A nanobody against the yippee-like protein of Pneumocystis

The surface covered by this nanobody combined an exposed stretch of β-strand with neighbouring loops. Leucine, isoleucine and tryptophan side chains gave it a hydrophobic character, interrupted by acidic residues and accessible backbone groups.

The target, the yippee-like protein of Pneumocystis, had this sequence: MKEVSLKDFNSYFCICGEYSLSISTDLKNLPKRQYDNALIVNKTKHTFRITFIKQPEPLILERENGYEKRWMYTCRRCELWLAYELQGVETAKNYLYIISKALISEPFAIS

The starting binder, a nanobody of 113 residues, had this sequence: DVQLQASGGGSVQAGGSLRLSCVASQNVDSFFGTGWYRQVPGSQRERVALIRGDEKGYAGSVEGRFTISRDNAKNSIYLQMNNLKPEDSAVYYCRANNGNSYWGQGTQVTVSS

Here is the predicted structure of the unmutated complex.
């Protein structure tokens, strides 16, 4: 088996301190969705592990000219919204959207 | 700490309306997950409507019938519930979350057929 990536895994935490995501890139390198600045994880390009929980029912967001369905993911500890998907489970879903400012790289302050 | 006080529940016939209010002890406009949840005994609490800044989101079962709104001068969020159905009967809770989750006391909504 070949090692094909030199990227280190980075771990991220909910602002409540709960471990939430390990991913094979730095979140700062991800493209941002212009609508809400969510970080765009292309699932086919990155290896990642999540602990946050996908909610079974979509949230319907009002937009000025329509609606957007989001399948939300919440922190397993405090239930803060951490991420969402724009498509249901019936399609090949390639993107996970990380909510802006919901994750931190250090769960506790370092003195 | 954020304190939340929910009110406005009651009994109503199907097709009727109610308006729920939640007063916070401080401004919660920047919080994540601010809004309304409901729970039927024996079931998990479910998300009903959420507001953050200008974004408003609804569960599919209430979209088009319920409207969430906010008055920052009064540190209040509201849920206007129209065309109520028996399935909407539940205890309704308001919530604010900034990494710590704050819940109001529930207010009972009962919709009779």
């Amino acid at each position: 088996m070949k090692e094909v990536s030199l990227k280190d895994f980075n771990s991220y935490f909910c602002i409540c301190g709960e471990y939430s995501l390990s991913i094979s890139t730095d979140l700062k390198n991800l493209p941002k969705r212009q609508y809400d600045n969510a970080l765009i994880v292309n699932k086919t390009k990155h290896t990642f592990r999540i602990t946050f929980i996908k909610q079974p029912e979509p949230l319907i967001l009002e937009r000025e000219n329509g609606y957007e369905k989001r399948w939300m993911y919440t922190c397993r500890r405090c239930e803060l919204w951490l991420a969402y998907e724009l498509q249901g489970v019936e399609t090949a879903k390639n993107y996970l959207y990380i909510i802006s400012k919901a994750l931190i790289s250090e769960p506790f302050a370092i003195s | 700490d954020v304190q939340l006080q929910a009110s406005g529940g009651g009994s109503v016939q199907a097709g009727g309306s109610l308006r729920l209010s939640c007063v916070a002890s401080q401004n919660v406009d920047s919080f994540f997950g601010t809004g309304w949840y409901r729970q039927v005994p024996g079931s998990q609490r479910e998300r009903v409507a959420l507001i953050r800044g200008d974004e408003k989101g609804y569960a599919g079962s209430v979209e088009g019938r319920f409207t969430i709104s906010r008055d920052n001068a009064k540190n209040s969020i509201y849920l206007q519930m129209n065309n109520l159905k028996p399935e909407d009967s539940a205890v309704y809770y308001c919530r604010a979350n900034n990494g710590n989750s704050y819940w109001g006391q529930g207010t009972q909504v009962t919709v009779s057929s």

Residues are numbered sequentially along each chain, without an antibody numbering scheme. All structures and binding outcomes were computed, and none was checked by experiment.

At the outset, the binder's CDR2 ran along the target strand, with backbone hydrogen bonds from Lys56 to target Glu62 and from Tyr58 to target Ile60. Framework residue Glu63 lay against target Ile60 and Tyr67, while CDR1 and CDR3 met the target loop from Cys78 to Leu80. Each variant was made from the running best, initially this design, and compared with it.

Gly57→Lys, in CDR2, made predicted affinity far lower. The glycine had only grazed target Ile60 and Leu61, and with lysine the binder could not be placed reliably. A charged group was probably unwelcome among these hydrocarbon side chains.

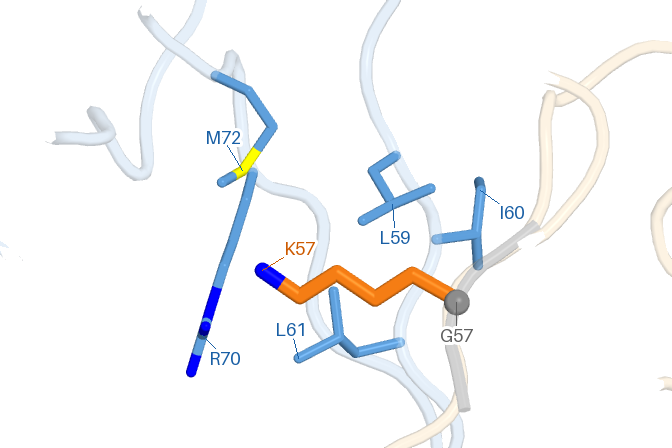
Gly57→Lys laid onto the earlier design's pose near target Leu59, Ile60, Leu61 and Arg70, with the old side chain gray, the new one orange and target residues blue. Dashes in these pictures mark polar contacts in a single prediction; the text counts only contacts that most of the models share.

Arg95→His, in CDR3, left the modelled interaction about as strong as before. Arginine had formed a salt bridge with target Glu79 and a hydrogen bond to the backbone of Cys78, whereas histidine made no lasting contact. Those bonds apparently contributed little net benefit, perhaps because water competed for the same groups. Arginine was retained.

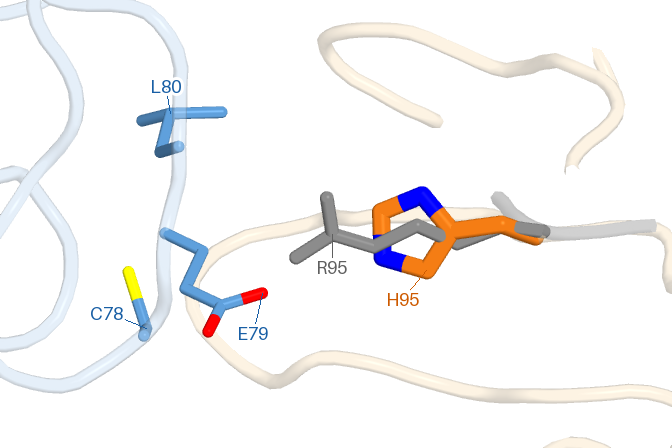
Arg95→His beside target Cys78, Glu79 and Leu80.

With Gly57→Thr, the binder was far less likely to bind, by the model. Glycine's light touch on target Ile60 and Leu61 gave way to an uncertain binding geometry. Threonine is uncharged, so charge alone could not explain the trouble here; its hydroxyl or its branching close to the backbone may have fitted poorly.

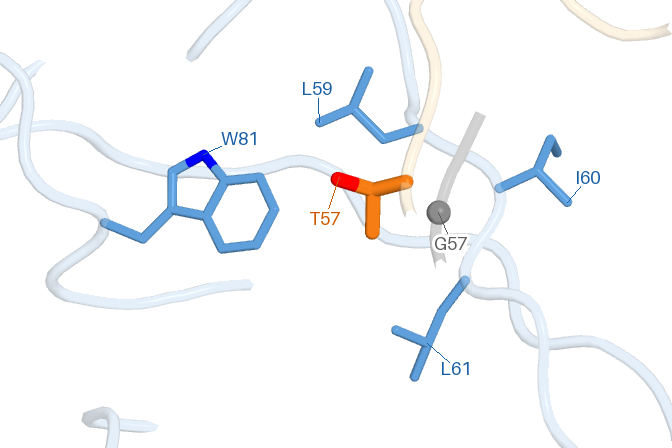
Gly57→Thr with target Leu59, Ile60, Leu61 and Trp81.

Gly57→Asn underperformed by a wide margin in silico, and no dependable complex emerged. An amide beside target Ile60 and Leu61 would presumably have shed water without finding hydrogen-bond partners in return.

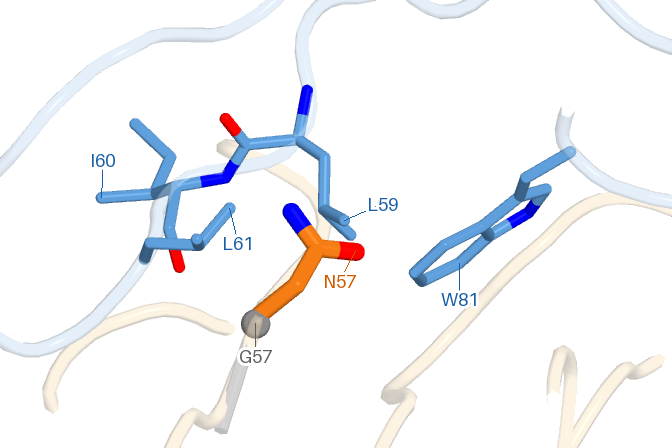
Gly57→Asn laid onto the earlier design's pose, with target Leu59, Ile60, Leu61 and Trp81.

Gly57→Asp also gave much lower predicted affinity, with the binder's position unresolved. Both signs of charge and neutral polar groups had now fared badly, suggesting that the surface around target Leu61 disfavored polarity. The running best still carried glycine.

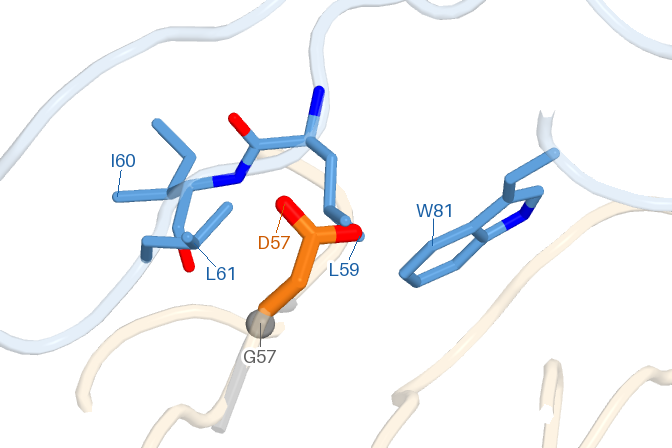
Gly57→Asp laid onto the earlier design's pose, near target Leu59, Ile60, Leu61 and Trp81.

Tyr58→Leu, at the next CDR2 position, weakened the modelled interaction. Tyrosine had rested against target Glu62 while its backbone bonded to Ile60, but the leucine variant had no trustworthy placement. Since leucine can offer the same backbone bond, the ring may have helped to hold the strands together, and it was kept.

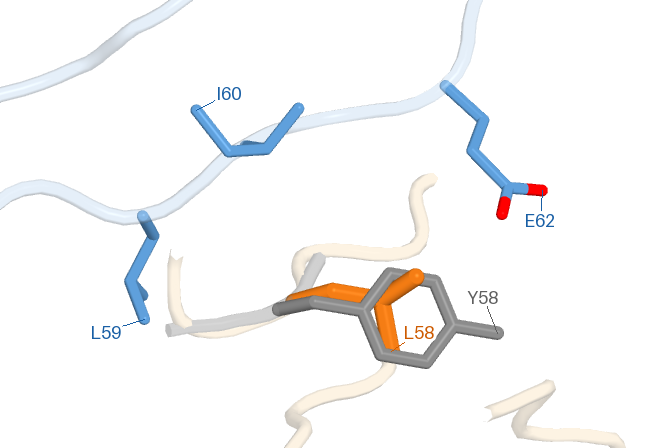
Tyr58→Leu beside target Leu59, Ile60 and Glu62.

Phe32→Leu, in CDR1, raised predicted affinity. Phenylalanine had packed against target Leu80; leucine preserved that contact and also reached Ala102. A smaller, flexible hydrocarbon probably nestled between these loops more readily than a flat ring. This variant became the running best.

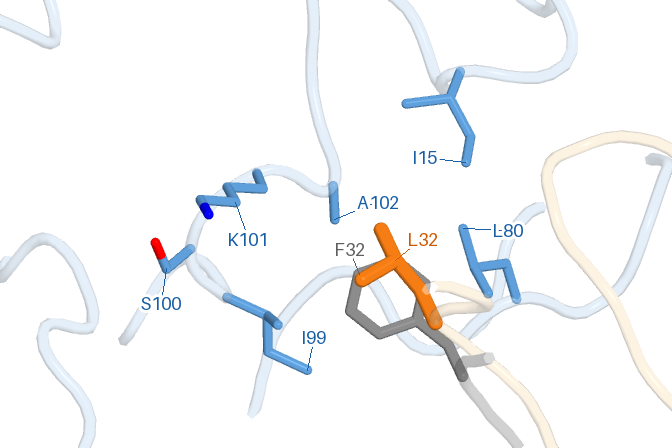
Phe32→Leu among target Ile15, Leu80, Ile99 and Ala102.

Asn98→Gly, in CDR3, made binding less likely, by the model. Both residues merely brushed target Ile15, so the contacts did not explain the decline. Glycine may have loosened the loop, and asparagine stayed.

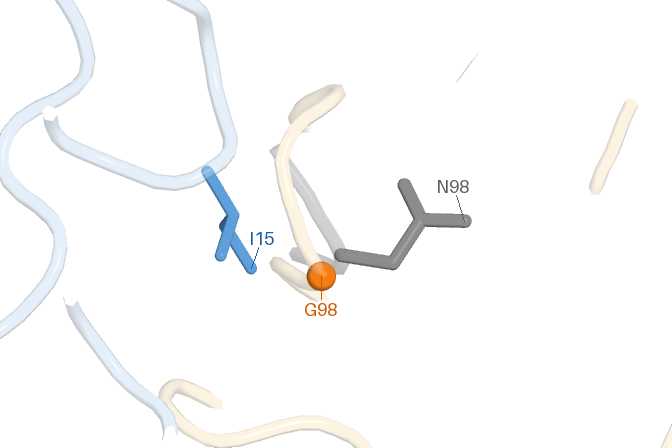
Asn98→Gly near target Ile15.

After Leu50→Arg, in CDR2, the modelled interaction was much weaker. Leucine had lain against target Trp81, and with arginine no convincing arrangement was found. Although arginine can stack on tryptophan, here it probably forced a long, charged group into a hydrophobic contact, not far from target Arg70. The replacement was discarded.

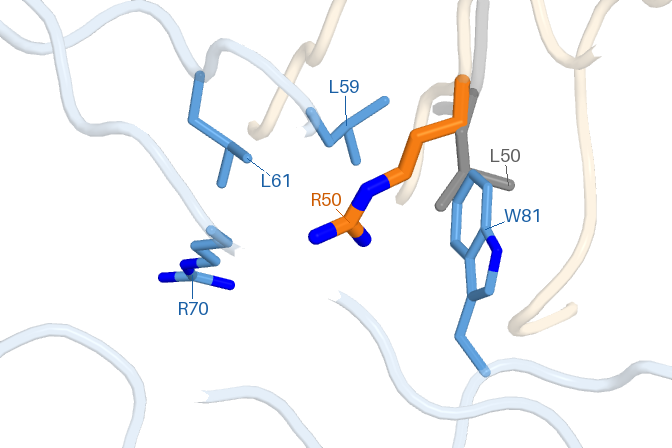
Leu50→Arg with target Leu59, Leu61, Arg70 and Trp81.

Gly33→Gln, in CDR1, greatly outperformed the running best in silico. Glycine had scarcely reached target Leu80, whereas glutamine packed against Leu80 and Trp81 and hydrogen-bonded to the backbone of Trp81. Binder Arg52 also came to rest on Trp81, and binder Arg95 on Glu79. Glutamine seemed to fill a gap, its methylene groups suiting the hydrophobic side chains and its amide the exposed backbone. It was carried forward alongside Leu32.

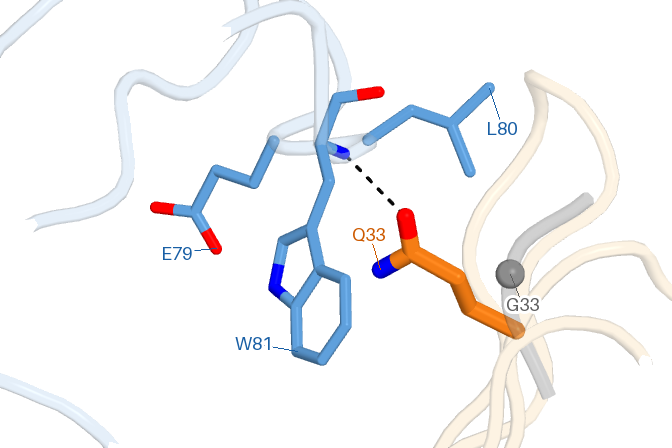
Gly33→Gln beside target Glu79, Leu80 and Trp81.

Asn97→Arg, in CDR3, lowered predicted affinity sharply. Asparagine had hydrogen-bonded to the backbone of target Cys78 and packed on Leu80. Arginine still touched Leu80, but bonded to the backbone of Glu79 instead and lay against that residue, while binder Arg95 lost its own packing there. The longer side chain apparently traded a well-placed bond for one that disturbed its neighbour, and it was not adopted.

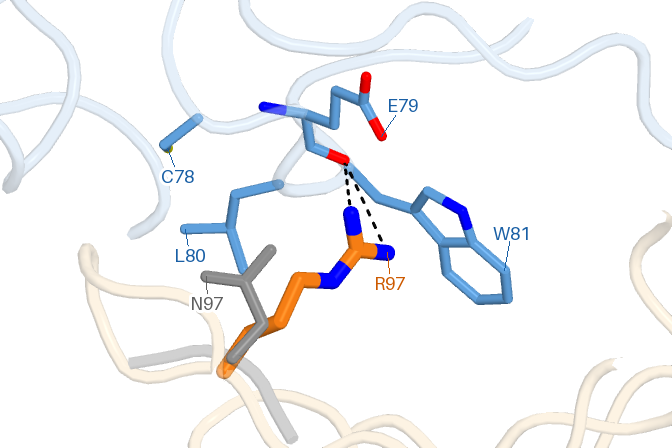
Asn97→Arg with target Cys78, Glu79, Leu80 and Trp81.

Arg52→Tyr, in CDR2, performed about the same in silico. Tyrosine maintained arginine's packing on target Trp81 and added contact with Ile99 and a hydrogen bond to the Trp81 backbone. The richer contacts brought no evident gain, possibly because binder Gln33 already engaged that backbone. Arginine remained.

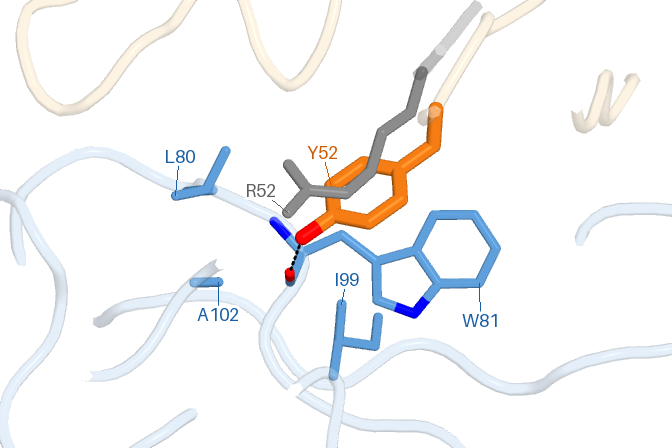
Arg52→Tyr near target Leu80, Trp81, Ile99 and Ala102.

Gly57→Phe strengthened the modelled interaction. Where glycine had only skimmed target Ile60, Leu61 and Trp81, the ring packed against Leu59, Leu61 and Trp81. Binder Glu55 meanwhile exchanged its salt bridge with target Arg70 for a hydrogen bond to Tyr35. There was evidently room for a large side chain, so polarity was a likelier cause of the earlier losses than size, although those variants had lacked Leu32 and Gln33. The running best now included Phe57.

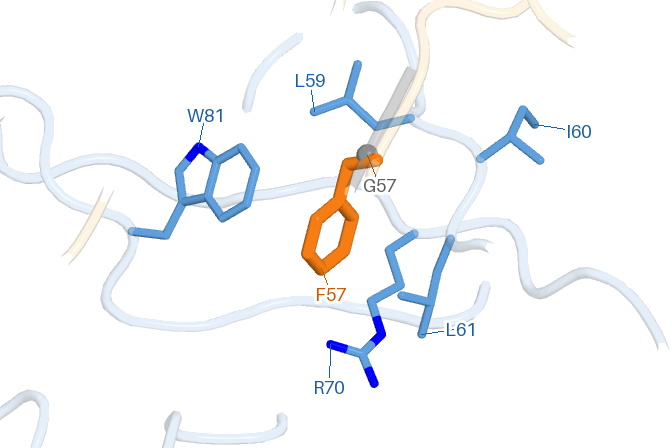
Gly57→Phe among target Leu59, Ile60, Leu61, Arg70 and Trp81.

Gln33→Glu left the binder less likely to bind, by the model. The packing on target Leu80 and Trp81 and the bond to the Trp81 backbone all persisted. Elsewhere, binder Phe57 met target Arg70, binder Tyr58 met target Glu62, and binder Glu63 came close to the like charge of Glu62. That repulsion, or the cost of burying a carboxylate near target Glu79, may have outweighed the added packing. Glutamine was kept.

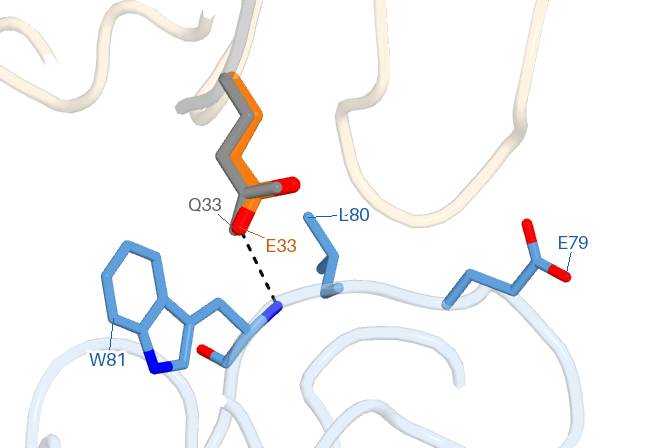
Gln33→Glu beside target Glu79, Leu80 and Trp81.

Asn97→Ile underperformed in silico. Isoleucine still packed on target Leu80, but the hydrogen bond to the Cys78 backbone disappeared. Binder Arg52 shifted from target Trp81 to Ile99, binder Arg47 packed on Gln55, and binder Glu55 regained its salt bridge with Arg70. Both replacements of Asn97 had sacrificed the Cys78 bond, suggesting that it mattered, and asparagine stayed.

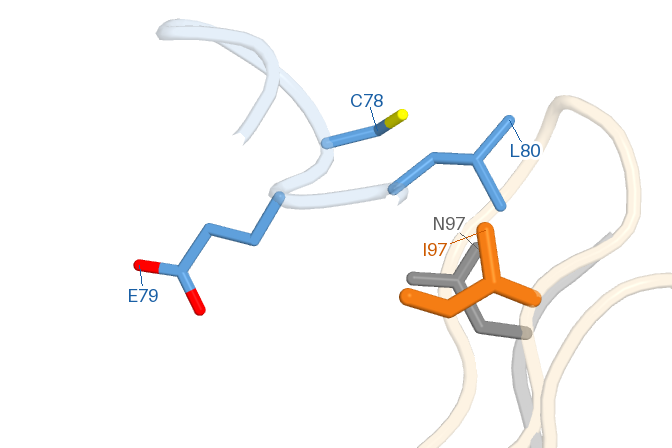
Asn97→Ile with target Cys78, Glu79 and Leu80.

With Gln33→Tyr, predicted affinity was far lower. Tyrosine packed on target Leu80 and Trp81 as glutamine had, but its hydrogen bond went to the backbone of Glu79 rather than Trp81. The rigid ring probably could not put its polar tip where the amide had been. Glutamine again remained.

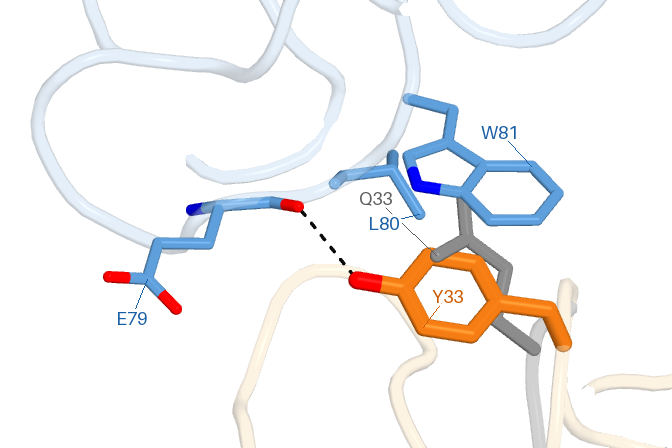
Gln33→Tyr beside target Glu79, Leu80 and Trp81.

The best design overall carried Phe32→Leu + Gly33→Gln + Gly57→Phe. Its interface was modelled with confidence, and its predicted affinity was far higher than at the start.

Its sequence was: DVQLQASGGGSVQAGGSLRLSCVASQNVDSFLQTGWYRQVPGSQRERVALIRGDEKFYAGSVEGRFTISRDNAKNSIYLQMNNLKPEDSAVYYCRANNGNSYWGQGTQVTVSS

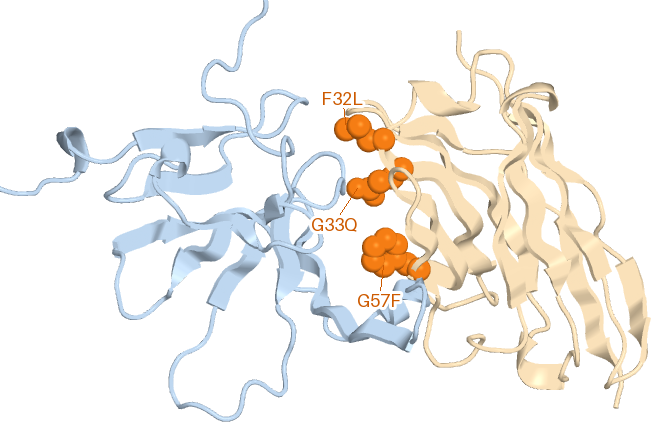
The whole final complex, with the target pale blue, the binder pale orange and the side chains that differ from the start as orange spheres.

The predictions favored a binder that covered the target's hydrophobic side chains while satisfying the backbone beside them. Target Leu59, Leu61 and Trp81 were best met by phenylalanine at binder position 57, with Leu50 also against Trp81 and Tyr58 continuing the strand pairing. Around target Leu80, the preference was for leucine at binder position 32 and neutral amides at 33 and 97, reaching the backbones of Trp81 and Cys78 respectively. Asn98 was worth keeping for less obvious reasons, while positions 52 and 95 each tolerated another side chain. The choices to avoid, by the model, were polar or charged groups at 57, arginine at 50, leucine at 58, glycine at 98, an acid or a bulky ring at 33, and replacements at 97 that gave up the bond to Cys78.